Designing an antibody Fv against elongation factor 1-beta

The target is elongation factor 1-beta from a Candidatus Woesearchaeota archaeon: MGKAYVIITLRIMPSSPEADLAHLQHHVDELVTKFAVKPGQFETKPFAFGLKALEVTFMMEESKGSTEPLEDDIKKIHDVENVEVTRIDRALG

The starting antibody Fv is: VH: QVQLQQSGAELARPGASVKLSCKATGYLSNVFIMQWVKQRPGQGMEWIGAILLQLGLTRYTQKFKGKATLTADKSSSTAFMQLRSLASEDSAVYYCARIDRPGSSIIFEYWGQGTTLTVSS VL: QAVVTQESALTTSPGETVTLTCRSSTGAITDGHYANWVQEKPDHLFTGLIGGTSNRIPGVPARFSGSLIGDKAALTITGAQTEDEAIYFCALWNDGVSVFGGGTKLTVL

This is the structural model for those sequences.
């Protein structure tokens, strides 16, 4: 039985419709890379009222524990209002 | 569990204003949209508008622009609707309804109990 | 603004399958309209049933299902029960603005 992995999706709500999502994505990618086994996959999705959410999906080793430290770091980025975990799935390694 | 508690019945005179409230508790996310709906007997359901509580962003059905103003207190998870220049046609039951997860296609999951507004001459 | 049209009333019997429909004046209903179905029971008790055309809200009985049929959204109750007697509203979203249909009164005899 190899290492256990989980697939995580974080939804990141910017603080305004005018937020620079490309710049935000770059910062999030730097943080996620420290947790992920390979680069995360990003999507931009409509959220509400002209606001767009940034979603990142990545795989991490289950032994790394909670994503709360990563979520907290992402919340500190300029123009981030909220971070939610929207997916946690076990993956075969 | 999610609960939406609306303010109590209102009796008002024509020309007055009233402010209705809807407090959310027990929800899974601090990011949510509160919606407001008007129901009069024989008139069905009329969607008034919605507010994204965290940012105060709003949308209104055209009919209610100038009539309704939606606001929110993020710290108390409470949405407010002010109705101005009250007239007899504003007599109705007003509901709040909450989307549990913004961006979700499930839009009318949770409903408040309704607030009855009576505008009497 | 779109006009959303539903049957005004339907009658069914316990155990029967009944389908309620929802039509938009602006054209065919697609998944992008996020069709929602809401049940109103006596004493103004509102319960969400279906969102996003076909996604059953947790806790809603499996006999309720949603779909697109032709140009319309549909709510199907497979094996109707007496407690399903209610008014059913559809609502369609477009960019943060929603429009309700007039509601269908379902009688279960």

The site lies mostly on strands. It combines hydrophobic residues (M13, F47, L51 and the loop residue F49) with polar and charged ones such as R11, K45, E81, N82 and E84. Target residues have no prefix, while antibody residues carry H: or L: for the heavy or light chain and are numbered sequentially along each chain.

At the start, CDR-H1 and CDR-H2 gather around M13 and F49, and CDR-H3 reaches R11 and F47. All structures and binding effects here are computed, and none has been tested experimentally.

1. The first design changes R to F at position H:101, and predicted binding is improved. The arginine only grazes R11, whereas the phenylalanine rests against F47 and makes a backbone hydrogen bond to R11. Replacing a positive charge near R11 with a hydrophobic ring probably outweighs the loss of two contacts, H:L55 with M13 and H:P102 with F47. This becomes the working design.

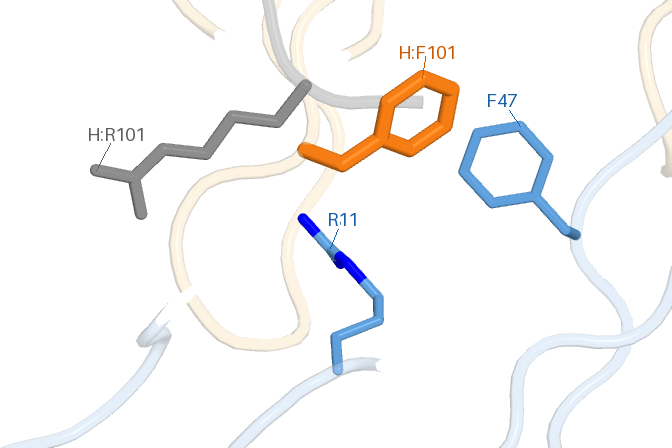
R to F at position H:101, with the old side chain in gray, the new one in orange, and target residues R11 and F47 in blue. Throughout, dashed lines are the polar contacts of just the one model drawn; the description keeps to bonds found in a majority of the models.

2. Changing F to D at position H:101 greatly reduces predicted binding. The complex cannot be modeled with confidence, so the new contacts are unknown. A short, charged side chain is presumably a poor replacement for the ring against F47, and H:F101 stays.

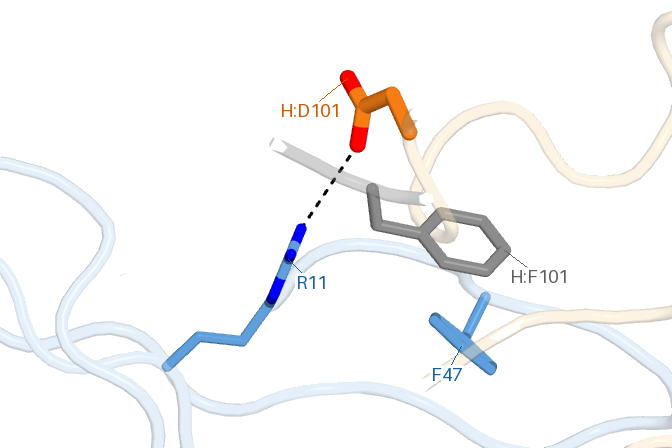
F to D at position H:101, beside R11 and F47.

3. With F to M at position H:101 and G to S at position H:103, predicted binding is essentially unchanged. Methionine keeps both the F47 packing and the backbone bond to R11, suggesting that a nonaromatic hydrophobic residue can also serve. The serine loses the glycine's backbone bond to R11. Neither substitution is kept.

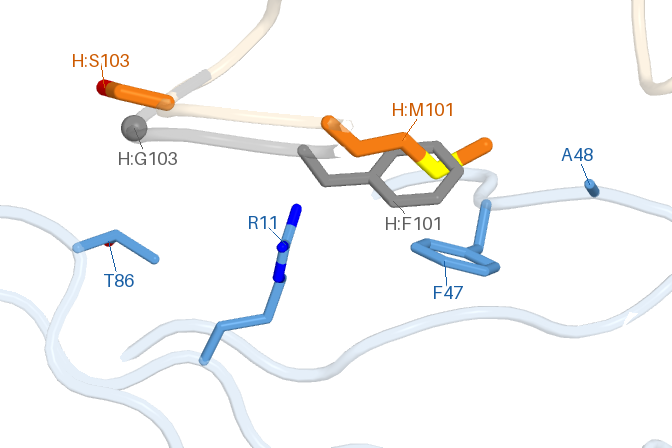
F to M at position H:101 and G to S at position H:103, with R11, F47, A48 and T86.

4. This design pairs S to Q at position H:104 with D to L at position L:95. Predicted binding is improved. The longer glutamine keeps the serine's hydrogen bond to K45 and adds one to T86. The leucine lies against P46, where the aspartate only skimmed F47 through G50. H:V31 and H:L52 lose their packing with F47. Either substitution could supply the gain, and both enter the working design.

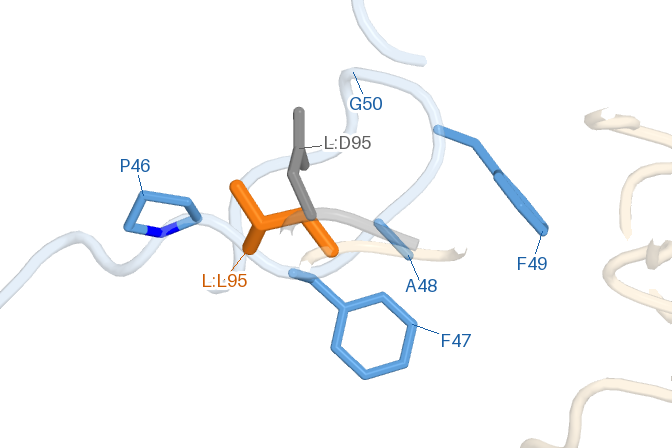
D to L at position L:95, alongside target residues P46 through G50.

5. Substituting I to T at position H:106 and I to V at position H:107 leaves predicted binding about the same. Neither position holds a stable target contact before or after, which fits the lack of effect. The working design keeps both isoleucines.

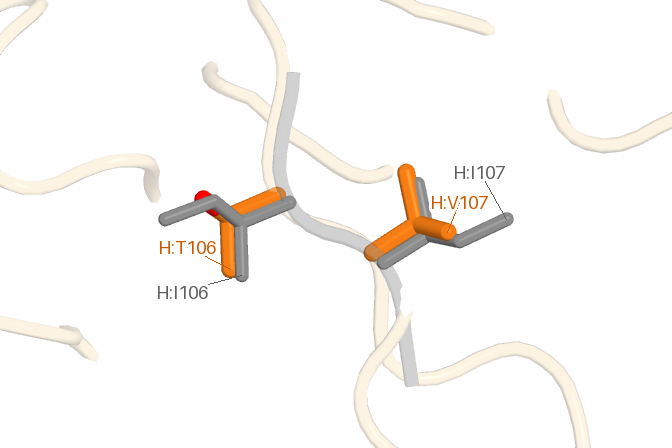
I to T at position H:106 and I to V at position H:107, with no target residue near enough to draw.

6. Next come I to Y at position H:33 and L to Y at position L:95, and predicted binding is sharply reduced. The original residues touch F49 and P46 respectively, while the new design yields no reliable binding arrangement. Bulky tyrosines may crowd this stretch of the target, though the effect cannot be assigned to either one. Both are dropped.

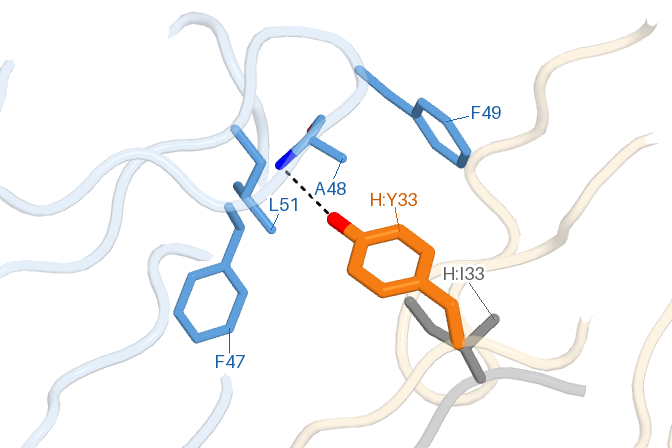
I to Y at position H:33, with F47, A48, F49 and L51.

7. Combining N to G at position H:30 with A to I at position H:50 strongly reduces predicted binding. Position H:30 remains in marginal contact with N82 and E84. The isoleucine packs against F49 more fully than alanine, and H:V31 and H:I33 gain contact with F47, but H:L55 loses L51 and H:L57 loses P17. The added bulk may displace CDR-H2, or the glycine may loosen CDR-H1. The pair is discarded.

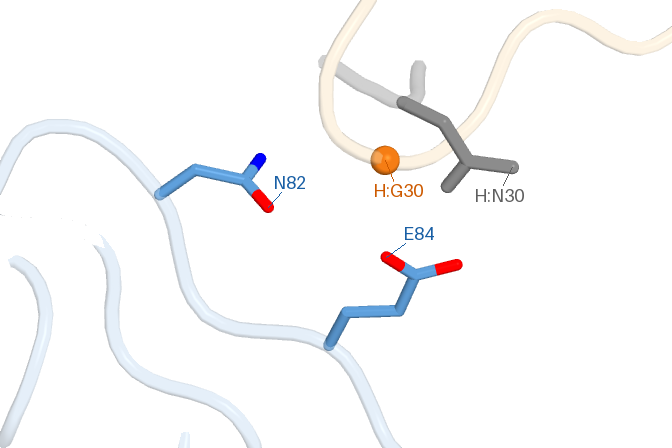
N to G at position H:30, near N82 and E84.

8. For L to V at position H:55 together with G to L at position H:103, predicted binding is greatly reduced. H:L55 sits against S15, L51 and E81, which the shorter valine scarcely reaches. H:L103 gives up the backbone bond to R11 and only brushes V85 and T86. Both losses could matter, despite a regained contact between H:L52 and F47, and the working design stands.

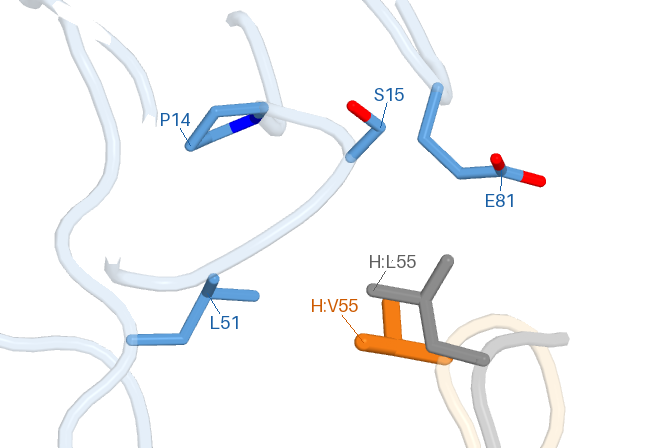
L to V at position H:55, with P14, S15, L51 and E81.

9. The substitutions are G to S at position H:103 and L to D at position L:95. Predicted binding is reduced. The serine loses the backbone bond to R11. The aspartate leaves P46 but packs against A48 and F49 and hydrogen bonds to the backbone of F49 and G50, while CDR-H1 gains contacts with E84 and F47. These contacts do not readily explain the decline, although partly burying a charge may be costly. Neither change is retained.

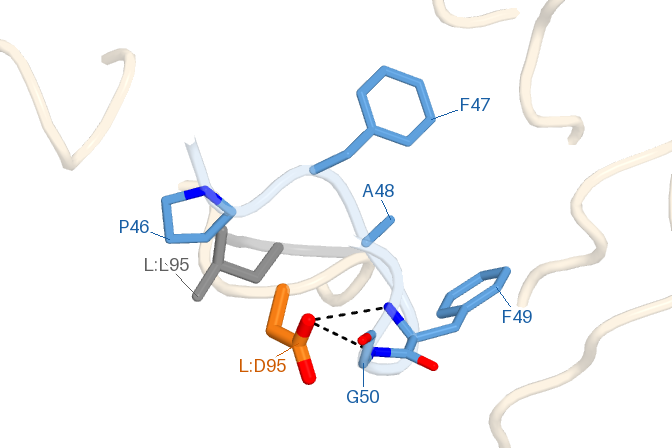
L to D at position L:95, alongside target residues P46 through G50.

10. A single substitution, F to E at position H:101, leaves predicted binding much reduced. Glutamate forms a salt bridge with R11, but this position loses its F47 packing, and the backbone bonds from H:101 and H:103 to R11 disappear. H:V31 picks up contact with F47. Taken with the arginine, aspartate and methionine designs, this suggests that hydrophobic packing matters more here than charge pairing. H:F101 remains.

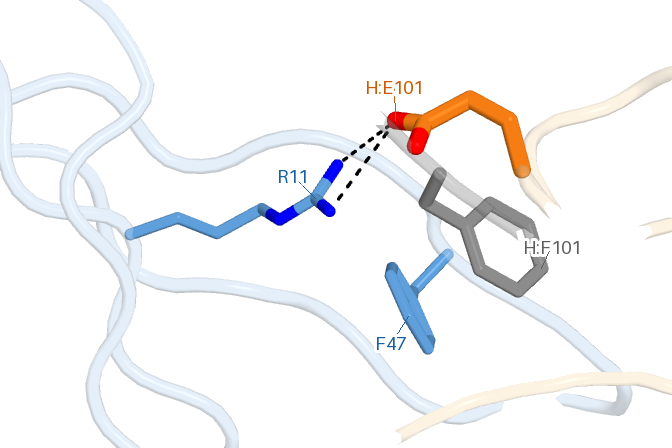
F to E at position H:101, beside R11 and F47.

11. When L to R at position H:52 accompanies R to G at position H:59, predicted binding is severely reduced. Both original side chains lie against F49, and the new complex is too uncertain to read. Adding charge beside that ring while removing a supporting side chain plausibly disrupts its seat. The design is set aside.

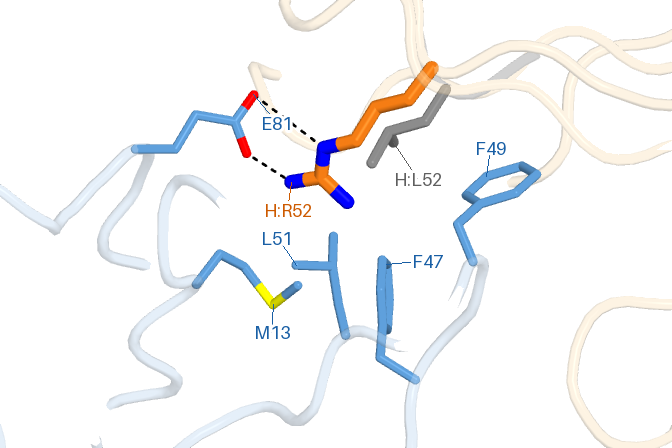
L to R at position H:52, with M13, F47, F49, L51 and E81.

12. Changing S to G at position H:29 and L to N at position H:55 brings a large reduction in predicted binding. Position H:29 just grazes N82 either way. The polar asparagine keeps only faint contact with S15 and L51, where leucine packed against both and against E81. That loss is a likely contributor, though the glycine's effect is not separated. Neither is carried forward.

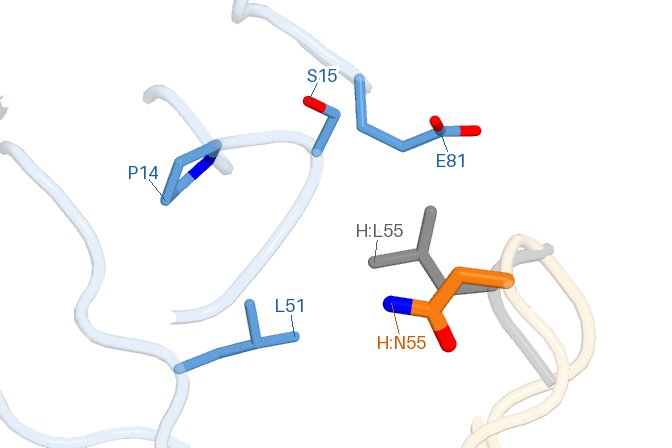
L to N at position H:55, with P14, S15, L51 and E81.

13. With L to F at position H:55 and F to W at position H:108, predicted binding is improved. H:F55 keeps S15, L51 and E81 and also reaches M13, so the larger ring probably fills this patch better. Position H:108 has no persistent target contact with either residue but could act indirectly. Elsewhere, H:S29 bonds to E84, H:V31 meets F47 and H:A50 meets F49, while H:I33 loses F49 and H:G103 loses its bond to R11. Both substitutions join the working design.

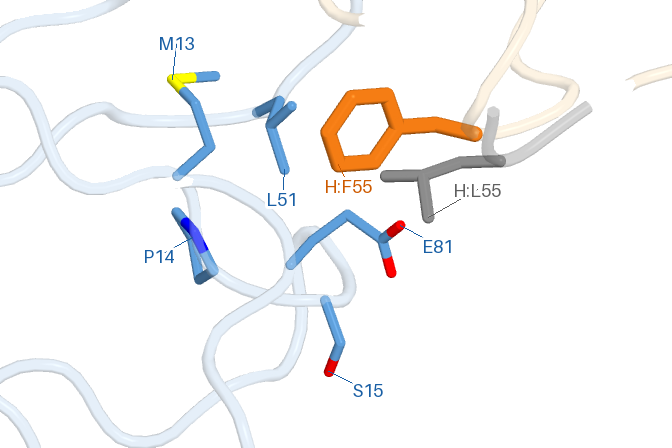
L to F at position H:55, with M13, P14, S15, L51 and E81.

14. This design carries F to L at position H:55 and G to S at position H:103, and predicted binding is greatly reduced. Leucine no longer reaches M13, and H:Q54 loses its hydrogen bond and packing with E81. A salt bridge from H:K74 to E81 and renewed contact between H:I33 and F49 apparently do not compensate. Position H:103 only brushes T86 either way, which points toward H:55 without proving it. The working design is kept.

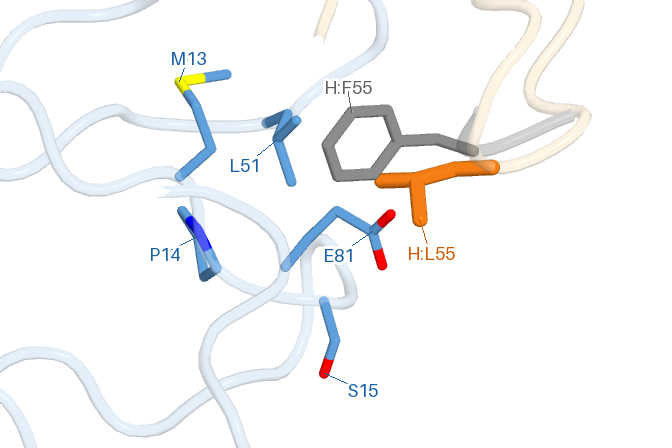
F to L at position H:55, with M13, P14, S15, L51 and E81.

15. Pairing I to T at position H:106 with S to T at position L:98 sharply reduces predicted binding. Neither position engages the target steadily before or after. H:A50 loses its packing against F49, which hints at an indirect shift, but the contacts do not explain so large a drop. Both substitutions are rejected.

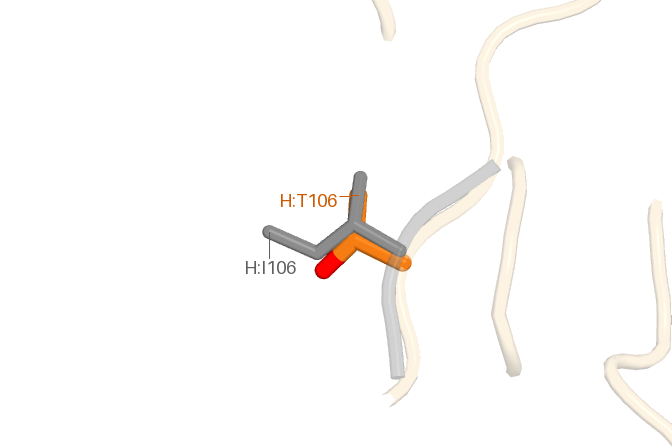
I to T at position H:106, with no target residue close enough to show.

The best design overall is design 13: VH: QVQLQQSGAELARPGASVKLSCKATGYLSNVFIMQWVKQRPGQGMEWIGAILLQFGLTRYTQKFKGKATLTADKSSSTAFMQLRSLASEDSAVYYCARIDFPGQSIIWEYWGQGTTLTVSS VL: QAVVTQESALTTSPGETVTLTCRSSTGAITDGHYANWVQEKPDHLFTGLIGGTSNRIPGVPARFSGSLIGDKAALTITGAQTEDEAIYFCALWNLGVSVFGGGTKLTVL

It differs from the start by H:F55, H:F101, H:Q104, H:W108 and L:L95. Its predicted binding is greatly improved over the starting Fv, and the interface is modeled with moderate confidence.

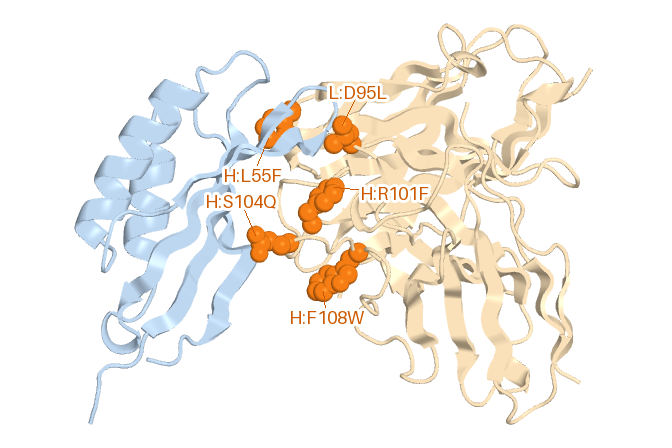
The final complex, with the target in pale blue, the antibody in pale orange and the side chains that differ from the start as orange spheres.

For this target, the predictions favor hydrophobic packing supported by hydrogen bonds. Position H:101 prefers phenylalanine, or possibly methionine, against F47, with a backbone bond to R11. The best models also place phenylalanine at H:55 across M13, S15, L51 and E81, and leucine at L:95 against P46, although both preferences come from paired substitutions. H:Q104 and H:W108 accompany them without a clear contact in the final interface.

F49 is held by H:A50, H:L52, H:L57 and H:R59, and H:V31 covers M13, F47 and N82. The polar residues H:S29, H:N30 and H:Q54 hydrogen bond to E84, N82 and E81 respectively.

The predictions argue against charge at H:101, even when it forms a salt bridge. With less certainty, they also disfavor smaller or polar residues at H:55 and added bulk or charge around F49.